# Antibody Fv design against the putative mRNA interferase YoeB

The target is the putative mRNA interferase YoeB from Bacteroidota.

Target sequence: MTFYKIAFTDEARNDVILSKKSNKQVYKKLVALFLELEEHPRTGTGKPKQLKTGKYAGMYSRRITDGHRLVYSINDNTCIVLVLSARDHYGDK

Starting Fv, numbered sequentially along each chain: VH: QVQLVQSGAEVKKPGASVKVSCKASGYNFDNEPIHWVRQAPGQGLEWMGYIRPFIDFAKYNEKFKGKATMTSDTSASTAYMELSSLRSDDTAVYYCARLGYKNSSDKDYWGQGTTVTVSS VL: DIVMTQSPSTLSASVGDRVTITCKASQSGDSFLAWYQQKPGKAPKLLISDGYNLVSGVPSRFSGSGSGTEFTLTISSLQPDDFATYFCQQKYGNKFTFGQGTKLEIK

Predicted complex (target, then binder):
């Protein structure tokens, strides 16, 4: 079992802070997901998948809630999971 | 340049509480767990748990659940570990540590230890 | 829960001896077994990370080996500075576990 360090971009930190202030259920799920990423970044809850196209092609995603998505990268050489985004993905209306 | 500096030794009576501090410098305090490790006199090392400052989440070794409370103050780059309802067998040195990860670029950093003595 | 059992609990040896300390885990963990040295009144000092990786500044007479559930720390030629207590440590899940320690004493 490989243990991963969880790091955050400034953008992702802001997403987490907003969730803590405004959406307790999203925040609670985020914390649970971060603990899973530490141990098994490619498997677990939220239907983890590798993104094929778009801004985050090659990164991984998990569903936080129906309206929110966690996006992160995995570096197995450094054992770092970098959280890139934790926000509402329906915002393109 | 990473440094963890702990509060000074404490002598307490049974039934009291104690709060040990661990001030971090030389890195982004938010991003790294702070672990707490106990060592009773003449005994081995015992992992008590960790605090993750950014998400304000503490994981406890089940043995210390209800005895220890781990918190942090991100603005002061300081972690805290509080022991309640002290008994004589809580007498120990308590260390805070930032434990390293894979690929050696992450090294261990340990505080100097805080001796807590509980005497009747 | 993972239990880490070290053997021997106490080891008497002379300067120049080759010594080995064994650590057995109750379950196979990841390859992140670490070895620590501790002298009285001081915090533990990391010697070996990832089972094998000698930490910068640690003398080359220290080495780690093993995999799965059994690991060893070897000191190839014991020096006066090496008399101390040694701990193995492993992470499994979100839990960290230390071995009970091996006290290395001068004979």
């Amino acid at each position: 079992m490989t243990f991963y360090k969880i790091a955050f971009t400034d953008e992702a930190r802001n997403d987490v802070i907003l969730s803590k202030k405004s959406n307790k259920q999203v925040y609670k799920k985020l914390v649970a997901l971060f603990l899973e990423l530490e141990e098994h970044p490619r498997t677990g809850t939220g239907k983890p998948k590798q993104l094929k196209t778009g801004k985050y092609a090659g990164m991984y995603s998990r569903r936080i809630t129906d309206g929110h998505r966690l996006v992160y990268s995995i570096n197995d050489n450094t054992c770092i999971v970098l959280v890139l985004s934790a926000r509402d993905h329906y915002g393109d209306k | 340049q990473v440094q963890l500096v702990q509060s000074g030794a404490e002598v307490k009576k049974p039934g009291a509480s104690v709060k040990v501090s661990c001030k971090a410098s030389g890195y982004n305090f938010d991003n790294e767990p702070i672990h707490w490790v106990r060592q009773a006199p003449g005994q081995g090392l015992e992992w008590m748990g960790y605090i993750r400052p950014f998400i304000d989440f503490a994981k406890y070794n089940e043995k210390f659940k209800g005895k220890a409370t781990m918190t942090s103050d991100t603005s002061a780059s300081t972690a805290y570990m509080e022991l309640s309802s002290l008994r004589s067998d809580d007498t120990a040195v308590y260390y805070c540590a930032r434990l390293g990860y894979k690929n050696s670029s992450d090294k261990d950093y340990w505080g100097q230890g805080t001796t807590v003595t509980v005497s009747s | 829960d993972i239990v880490m059992t070290q053997s021997p609990s106490t080891l008497s040896a002379s300067v120049g001896d080759r010594v080995t300390i064994t650590c057995k885990a109750s379950q196979s963990g990841d390859s992140f077994l670490a070895w620590y040295q501790q002298k009285p009144g001081k915090a533990p000092k990391l010697l070996i990370s990832d089972g094998y990786n000698l930490v910068s500044g640690v003398p080359s007479r220290f080495s780690g080996s093993g995999s799965g559930t059994e690991f060893t720390l070897t000191i190839s030629s014991l020096q006066p500075d090496d008399f101390a207590t040694y701990f193995c440590q492993q992470k499994y899940g979100n839990k960290f576990t230390f071995g009970q320690g091996t006290k290395l004493e001068i004979k």

All structures and binding outcomes here are computed predictions, not assay measurements.

## Heavy-chain N103->G / light-chain D30->N

In the starting design, the initial reference, heavy-chain N103 in CDR-H3 skims the target's D76, N77, T78 and C79, while light-chain D30 in CDR-L1 rests on target M1. The candidate scores about level and is set aside. G103 grazes only N77 and T78, and N30 loosens from M1. Heavy-chain Y50 and R52 gain hydrogen bonds to target E38 and the I6 backbone, respectively, without net benefit.

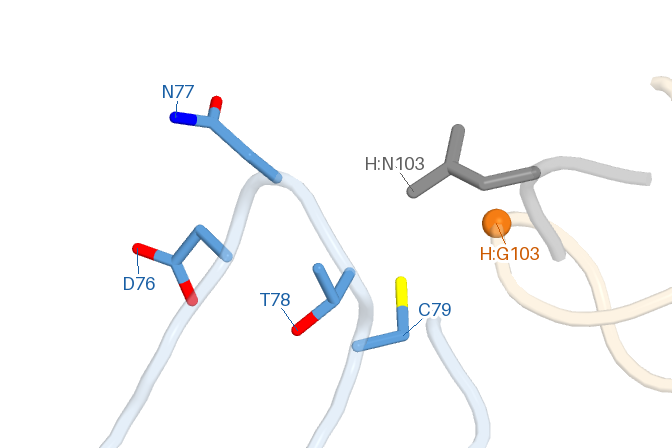
Heavy-chain N103->G, with the old residue gray, the new one orange and target D76, N77, T78 and C79 blue. Dashes in these pictures mark polar contacts in a single prediction; the text goes by what most predictions agree on, which may be fewer bonds.

## Heavy-chain P33->K / G100->K

Neither P33 in CDR-H1 nor G100 in CDR-H3 touches the target consistently. With both substitutions, predicted affinity is higher, and this candidate becomes the reference. K33 forms a salt bridge with E38 on a target helix, K100 finds no lasting partner, and heavy-chain E32 stops packing against target K5 but keeps their salt bridge. The new charge pair probably explains the gain, although neither lysine is tested alone.

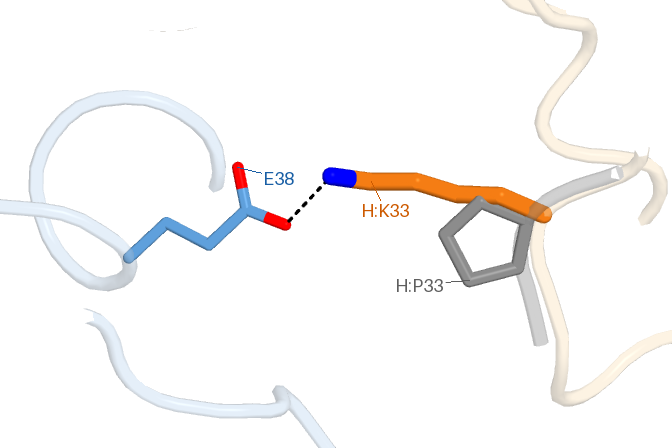
Heavy-chain P33->K beside target E38.

## Heavy-chain N31->I

N31 in CDR-H1 hydrogen-bonds to target R13. The candidate ranks worse than the reference and is dropped. I31 lies against target A7 and F8, and heavy-chain E32 regains its packing on K5. An isoleucine side chain cannot hydrogen-bond, and the added packing apparently fails to replace that link to R13.

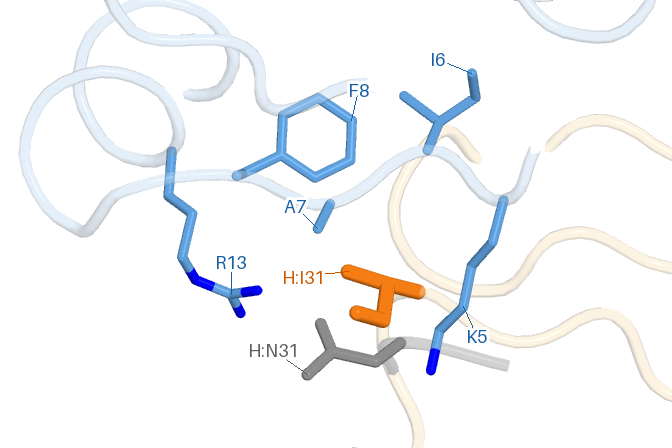
Heavy-chain N31->I with target K5, I6, A7, F8 and R13.

## Heavy-chain F54->L / light-chain G93->S

Heavy-chain F54 in CDR-H2 nestles against target F8, R13, V16 and I17, while light-chain G93 in CDR-L3 brushes F3 and E39. The ranking hardly moves, so the reference stands. L54 keeps all but I17, suggesting that a smaller hydrophobic side chain suffices, and S93 brushes only F3. Heavy-chain R52 adds packing against target I6, as does light-chain N94 against F3.

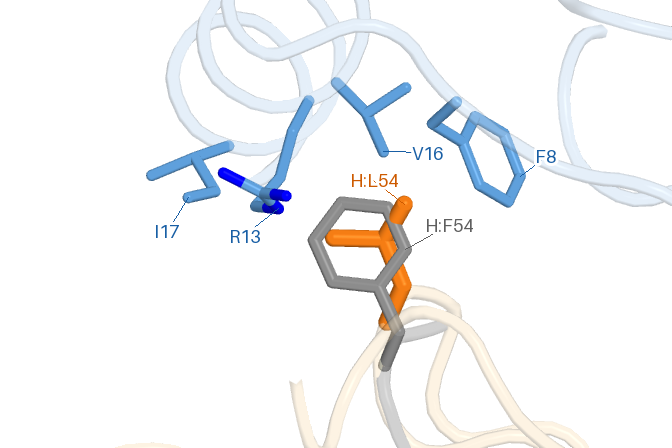
Heavy-chain F54->L with target F8, R13, V16 and I17.

## Light-chain S31->I

S31 in CDR-L1 has no stable contact with the target. Predicted affinity is essentially unchanged, and serine stays. I31 also makes no lasting contact, so its hydrophobic surface probably has nothing to bury against.

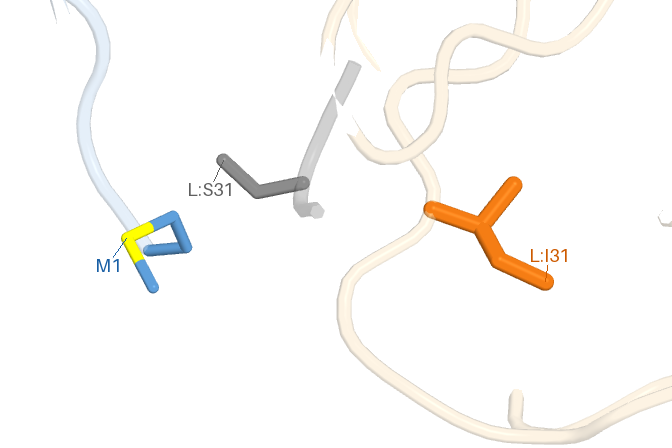
Light-chain S31->I shown with target M1.

## Light-chain D30->S

In the current reference, light-chain D30 leans on target F3. The candidate scores on a par with the reference and is not kept. S30 only grazes M1 and F3, suggesting that this position's packing on the target's N-terminal loop matters little.

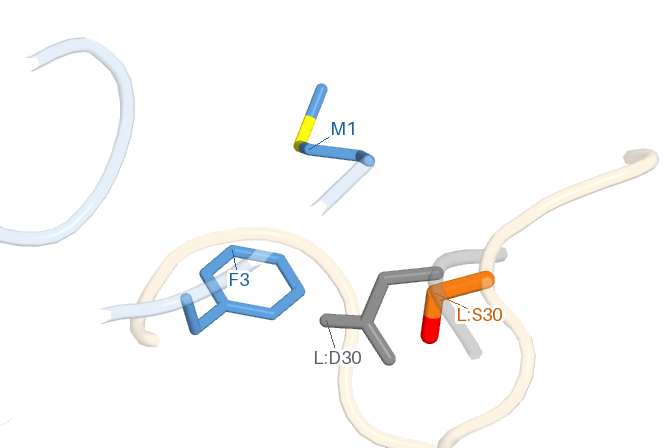
Light-chain D30->S with target M1 and F3.

## Heavy-chain D30->N / F54->H

Heavy-chain D30 in CDR-H1 lies against target R13 and forms a salt bridge with it, while F54 covers F8, R13, V16 and I17. The pair underperforms in silico and is discarded. N30 scarcely reaches R13, H54 retains only F8, and heavy-chain I55 shifts from target V31 to V16. Removing the charge and putting a polar ring on a largely hydrophobic patch could each be costly, but their effects are not separated.

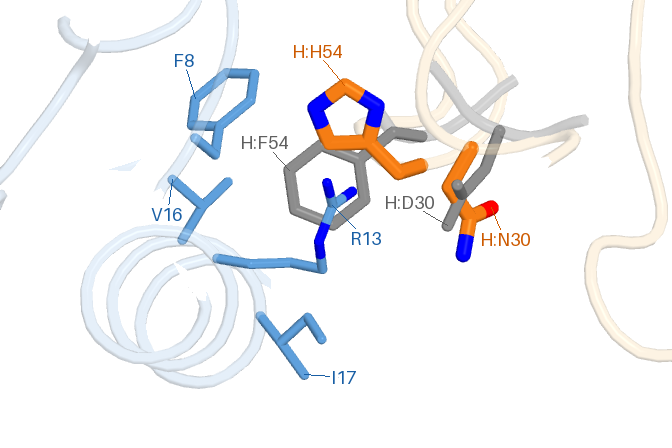
Heavy-chain D30->N / F54->H with target F8, R13, V16 and I17.

## Heavy-chain D56->G

D56 in CDR-H2 makes only glancing contact with target K20 and Y27. The candidate scores below the reference, so aspartate stays. G56 has no steady partner, and neighbouring heavy-chain I55 loses target V31. Glycine may loosen the loop or remove a longer-range attraction to K20, though the contacts do not settle this.

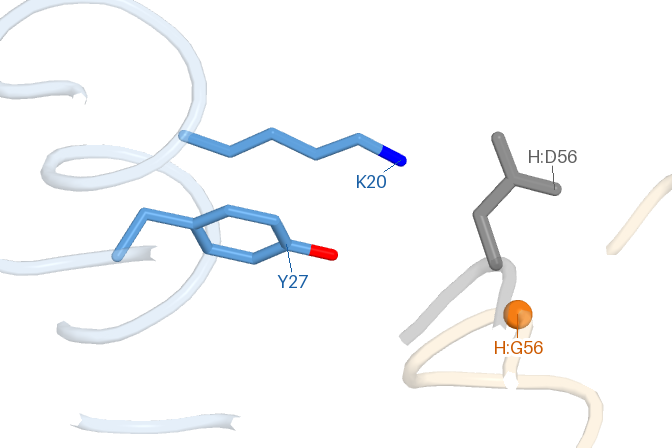
Heavy-chain D56->G with target K20 and Y27.

## Heavy-chain F54->L / light-chain D30->S

Heavy-chain F54 contacts target F8, R13, V16 and I17, and light-chain D30 contacts F3. Together the substitutions rank alongside the reference, which is retained. L54 again gives up only I17, while S30 settles against target M1. Both positions appear to tolerate these smaller side chains.

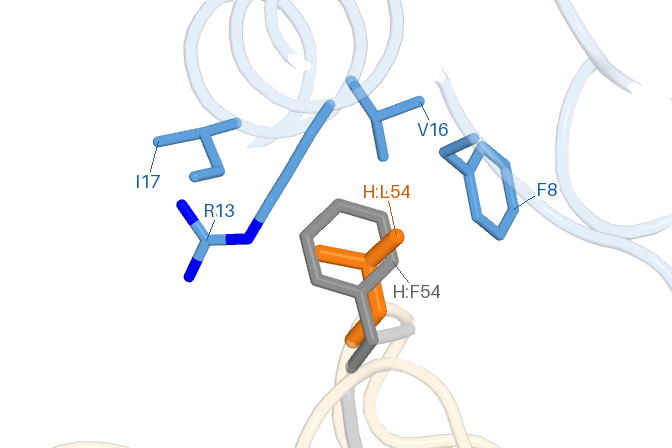
Heavy-chain F54->L among target F8, R13, V16 and I17.

## Heavy-chain N103->S

N103 now packs against C79 on a target strand. Predicted affinity stays about the same, and the substitution is not carried forward. S103 rests on adjacent T78 instead, plausibly an even trade between small polar residues.

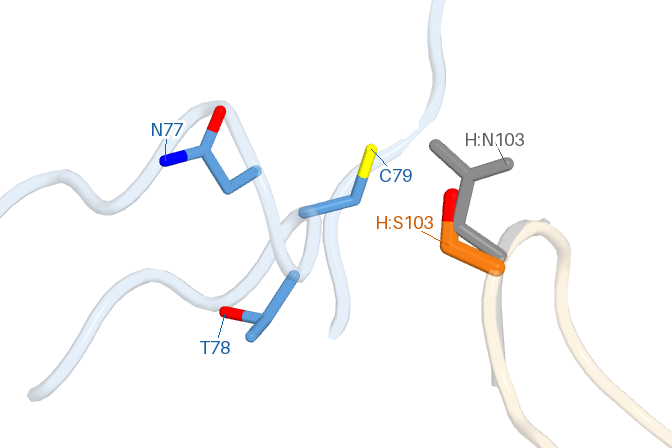
Heavy-chain N103->S with target N77, T78 and C79.

## Heavy-chain F57->Y / light-chain N94->F

Heavy-chain F57 in CDR-H2 sits on target L35, and light-chain N94 in CDR-L3 hydrogen-bonds to E38 and E39. The candidate ranks about equal, leaving the reference in place. Y57 preserves the L35 contact, whereas F94 loses the hydrogen bonds and merely brushes E39. Those bonds seem dispensable, unless the tyrosine masks their loss.

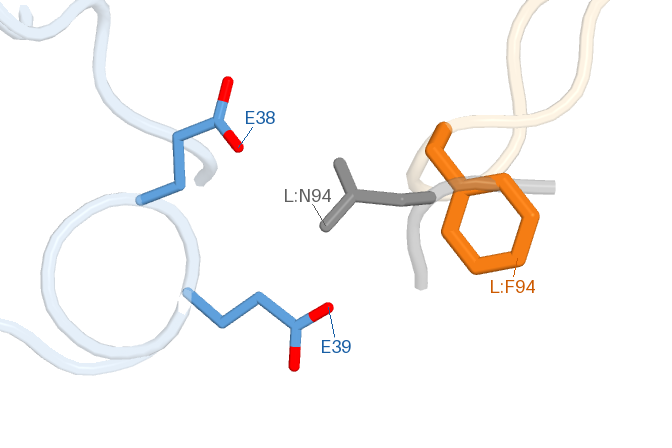
Light-chain N94->F with target E38 and E39.

## Heavy-chain E32->S / F54->W

E32 in CDR-H1 forms a salt bridge with target K5, and F54 fits against F8, R13, V16 and I17. This candidate scores far below the reference and is dropped. S32 hardly reaches K5, W54 holds only F8 and V16, and heavy-chain I55 loses target V31. The broken charge pair, an indole too bulky for the patch, or both may be responsible.

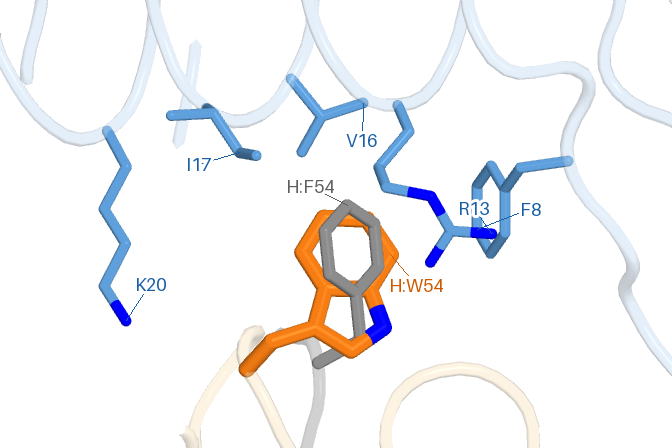
Heavy-chain F54->W with target F8, R13, V16, I17 and K20.

## Heavy-chain N31->M / F57->L

N31 supplies a hydrogen bond to target R13, and F57 rests against L35. Predicted affinity is lower, so neither substitution is kept. M31 trades the bond for packing on target A7, while L57 touches both V31 and L35. Given the earlier isoleucine result, position 31 is the likelier cause, though L57 may contribute.

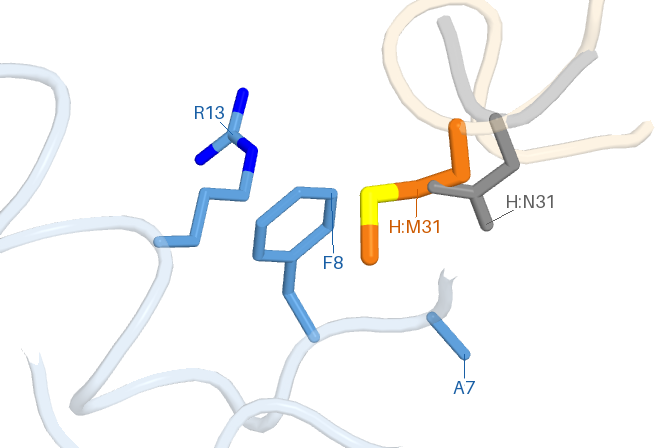
Heavy-chain N31->M with target A7, F8 and R13.

## Heavy-chain F57->Y / Y101->Q

F57 contacts target L35, and Y101 in CDR-H3 lies along K5. The candidate performs much like the reference in silico and is set aside. Y57 reaches V31 as well as L35, and Q101 still lies along K5, so that contact may not need an aromatic ring.

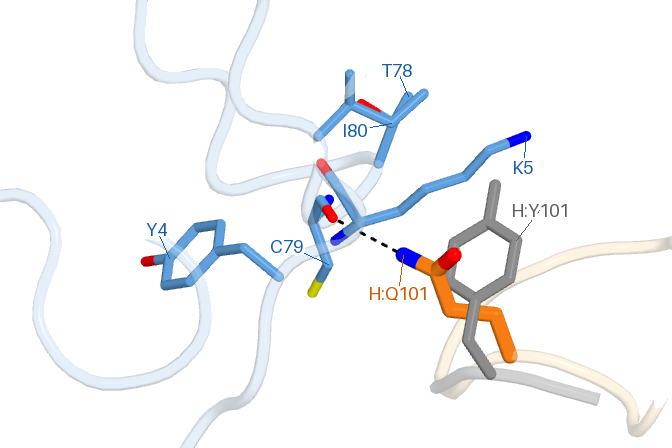
Heavy-chain Y101->Q with target Y4, K5, T78, C79 and I80.

## Heavy-chain F54->L

Here F54, which touches target F8, R13, V16 and I17, is replaced on its own. The result is a near tie, and phenylalanine stays. L54 once more loses just I17. With no second substitution to compensate, that contact looks expendable.

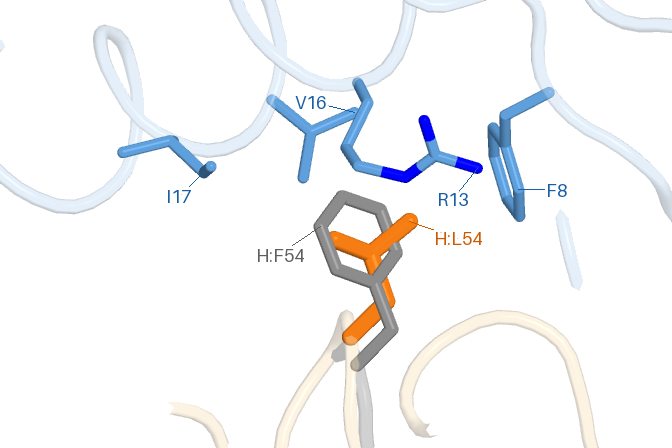
Heavy-chain F54->L alongside target F8, R13, V16 and I17.

## Heavy-chain I55->L / light-chain D30->M

Heavy-chain I55 in CDR-H2 makes a backbone hydrogen bond to target Y27 and packs against V31 and F34, while light-chain D30 touches F3. The candidate outperforms the reference in silico and replaces it. L55 keeps Y27 and F34 but loses V31, M30 has no persistent contact, and light-chain N94 gains a backbone hydrogen bond to target E39. That bond may help, but the contacts do not clearly explain the gain or assign it to either substitution. Losing V31 at position 55 is evidently not always harmful.

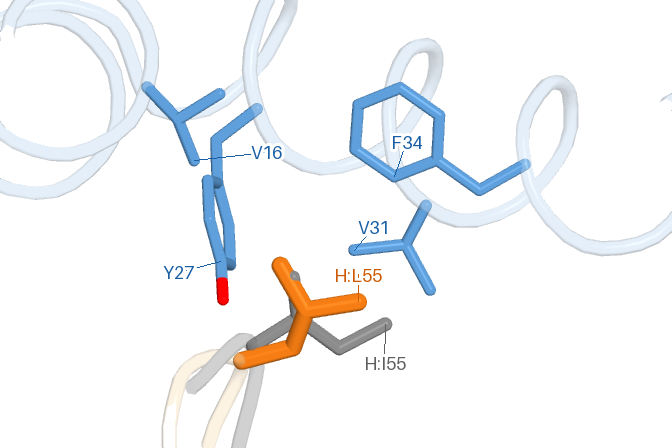
Heavy-chain I55->L with target V16, Y27, V31 and F34.

## Heavy-chain R52->I / N103->S

R52 in CDR-H2 forms a salt bridge with target E38, and N103 rests on C79. The candidate ranks level with the new reference and is not adopted. I52 loses steady contact with the target, S103 keeps C79, and heavy-chain K102 loses its packing on C79. The missing salt bridge may be tolerated because heavy-chain K33 also offers E38 a positive charge.

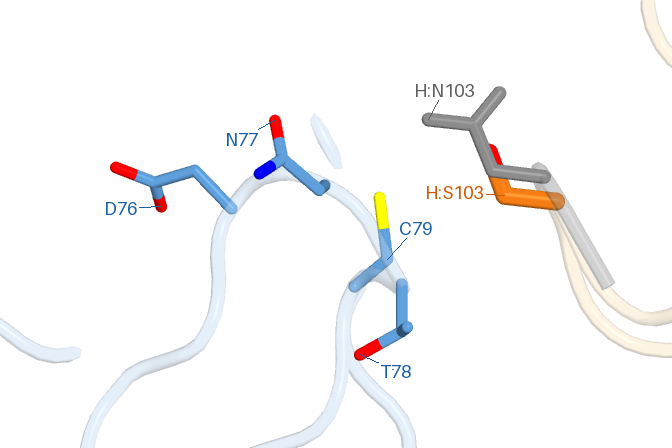
Heavy-chain N103->S with target D76, N77, T78 and C79.

## Heavy-chain R52->K

R52 pairs with target E38 through its broad guanidinium group. With lysine there, the candidate scores above the reference and takes its place. K52 makes the same salt bridge, so the contacts alone do not explain the difference. Its smaller charged group may fit more easily where heavy-chain K33 also approaches E38.

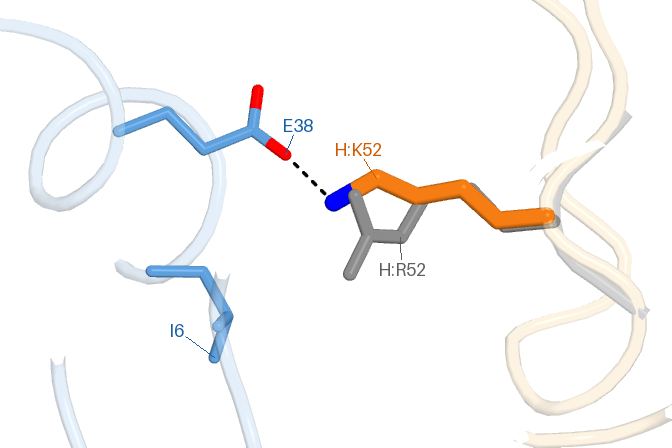
Heavy-chain R52->K with target I6 and E38.

## Heavy-chain P33->K / R52->K / I55->L / G100->K / light-chain D30->M

The design carrying these substitutions is the best overall. It ranks far better than the start, and its predicted interface is moderately confident.

Final Fv: VH: QVQLVQSGAEVKKPGASVKVSCKASGYNFDNEKIHWVRQAPGQGLEWMGYIKPFLDFAKYNEKFKGKATMTSDTSASTAYMELSSLRSDDTAVYYCARLKYKNSSDKDYWGQGTTVTVSS VL: DIVMTQSPSTLSASVGDRVTITCKASQSGMSFLAWYQQKPGKAPKLLISDGYNLVSGVPSRFSGSGSGTEFTLTISSLQPDDFATYFCQQKYGNKFTFGQGTKLEIK

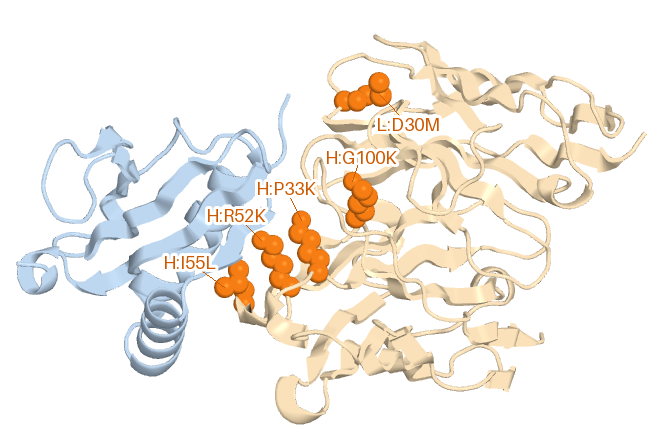
The final complex, with the target pale blue, the binder pale orange and side chains that differ from the start as orange spheres.

## What the predictions favor against YoeB

The predictions favor a heavy-chain interface that combines complementary charges with hydrophobic packing. In CDR-H1, acidic D30 and hydrogen-bonding N31 meet target R13, and acidic E32 meets K5. Target E38 is best served by lysines at heavy-chain 33 and 52, although the salt bridge from 52 is not essential.

In CDR-H2, position 54 suits phenylalanine or leucine against target F8, R13 and V16. The best design places L55 against target F34, with a backbone hydrogen bond to Y27, and position 57 accepts phenylalanine or tyrosine over V31 and L35. Heavy-chain 101 and 103 and the tested light-chain positions appear more permissive.

The predictions argue against hydrophobic replacements for heavy-chain N31 and against glycine at heavy-chain 56. On the evidence of paired substitutions only, they also disfavor histidine or tryptophan at heavy-chain 54 and removing the negative charge from heavy-chain D30 or E32.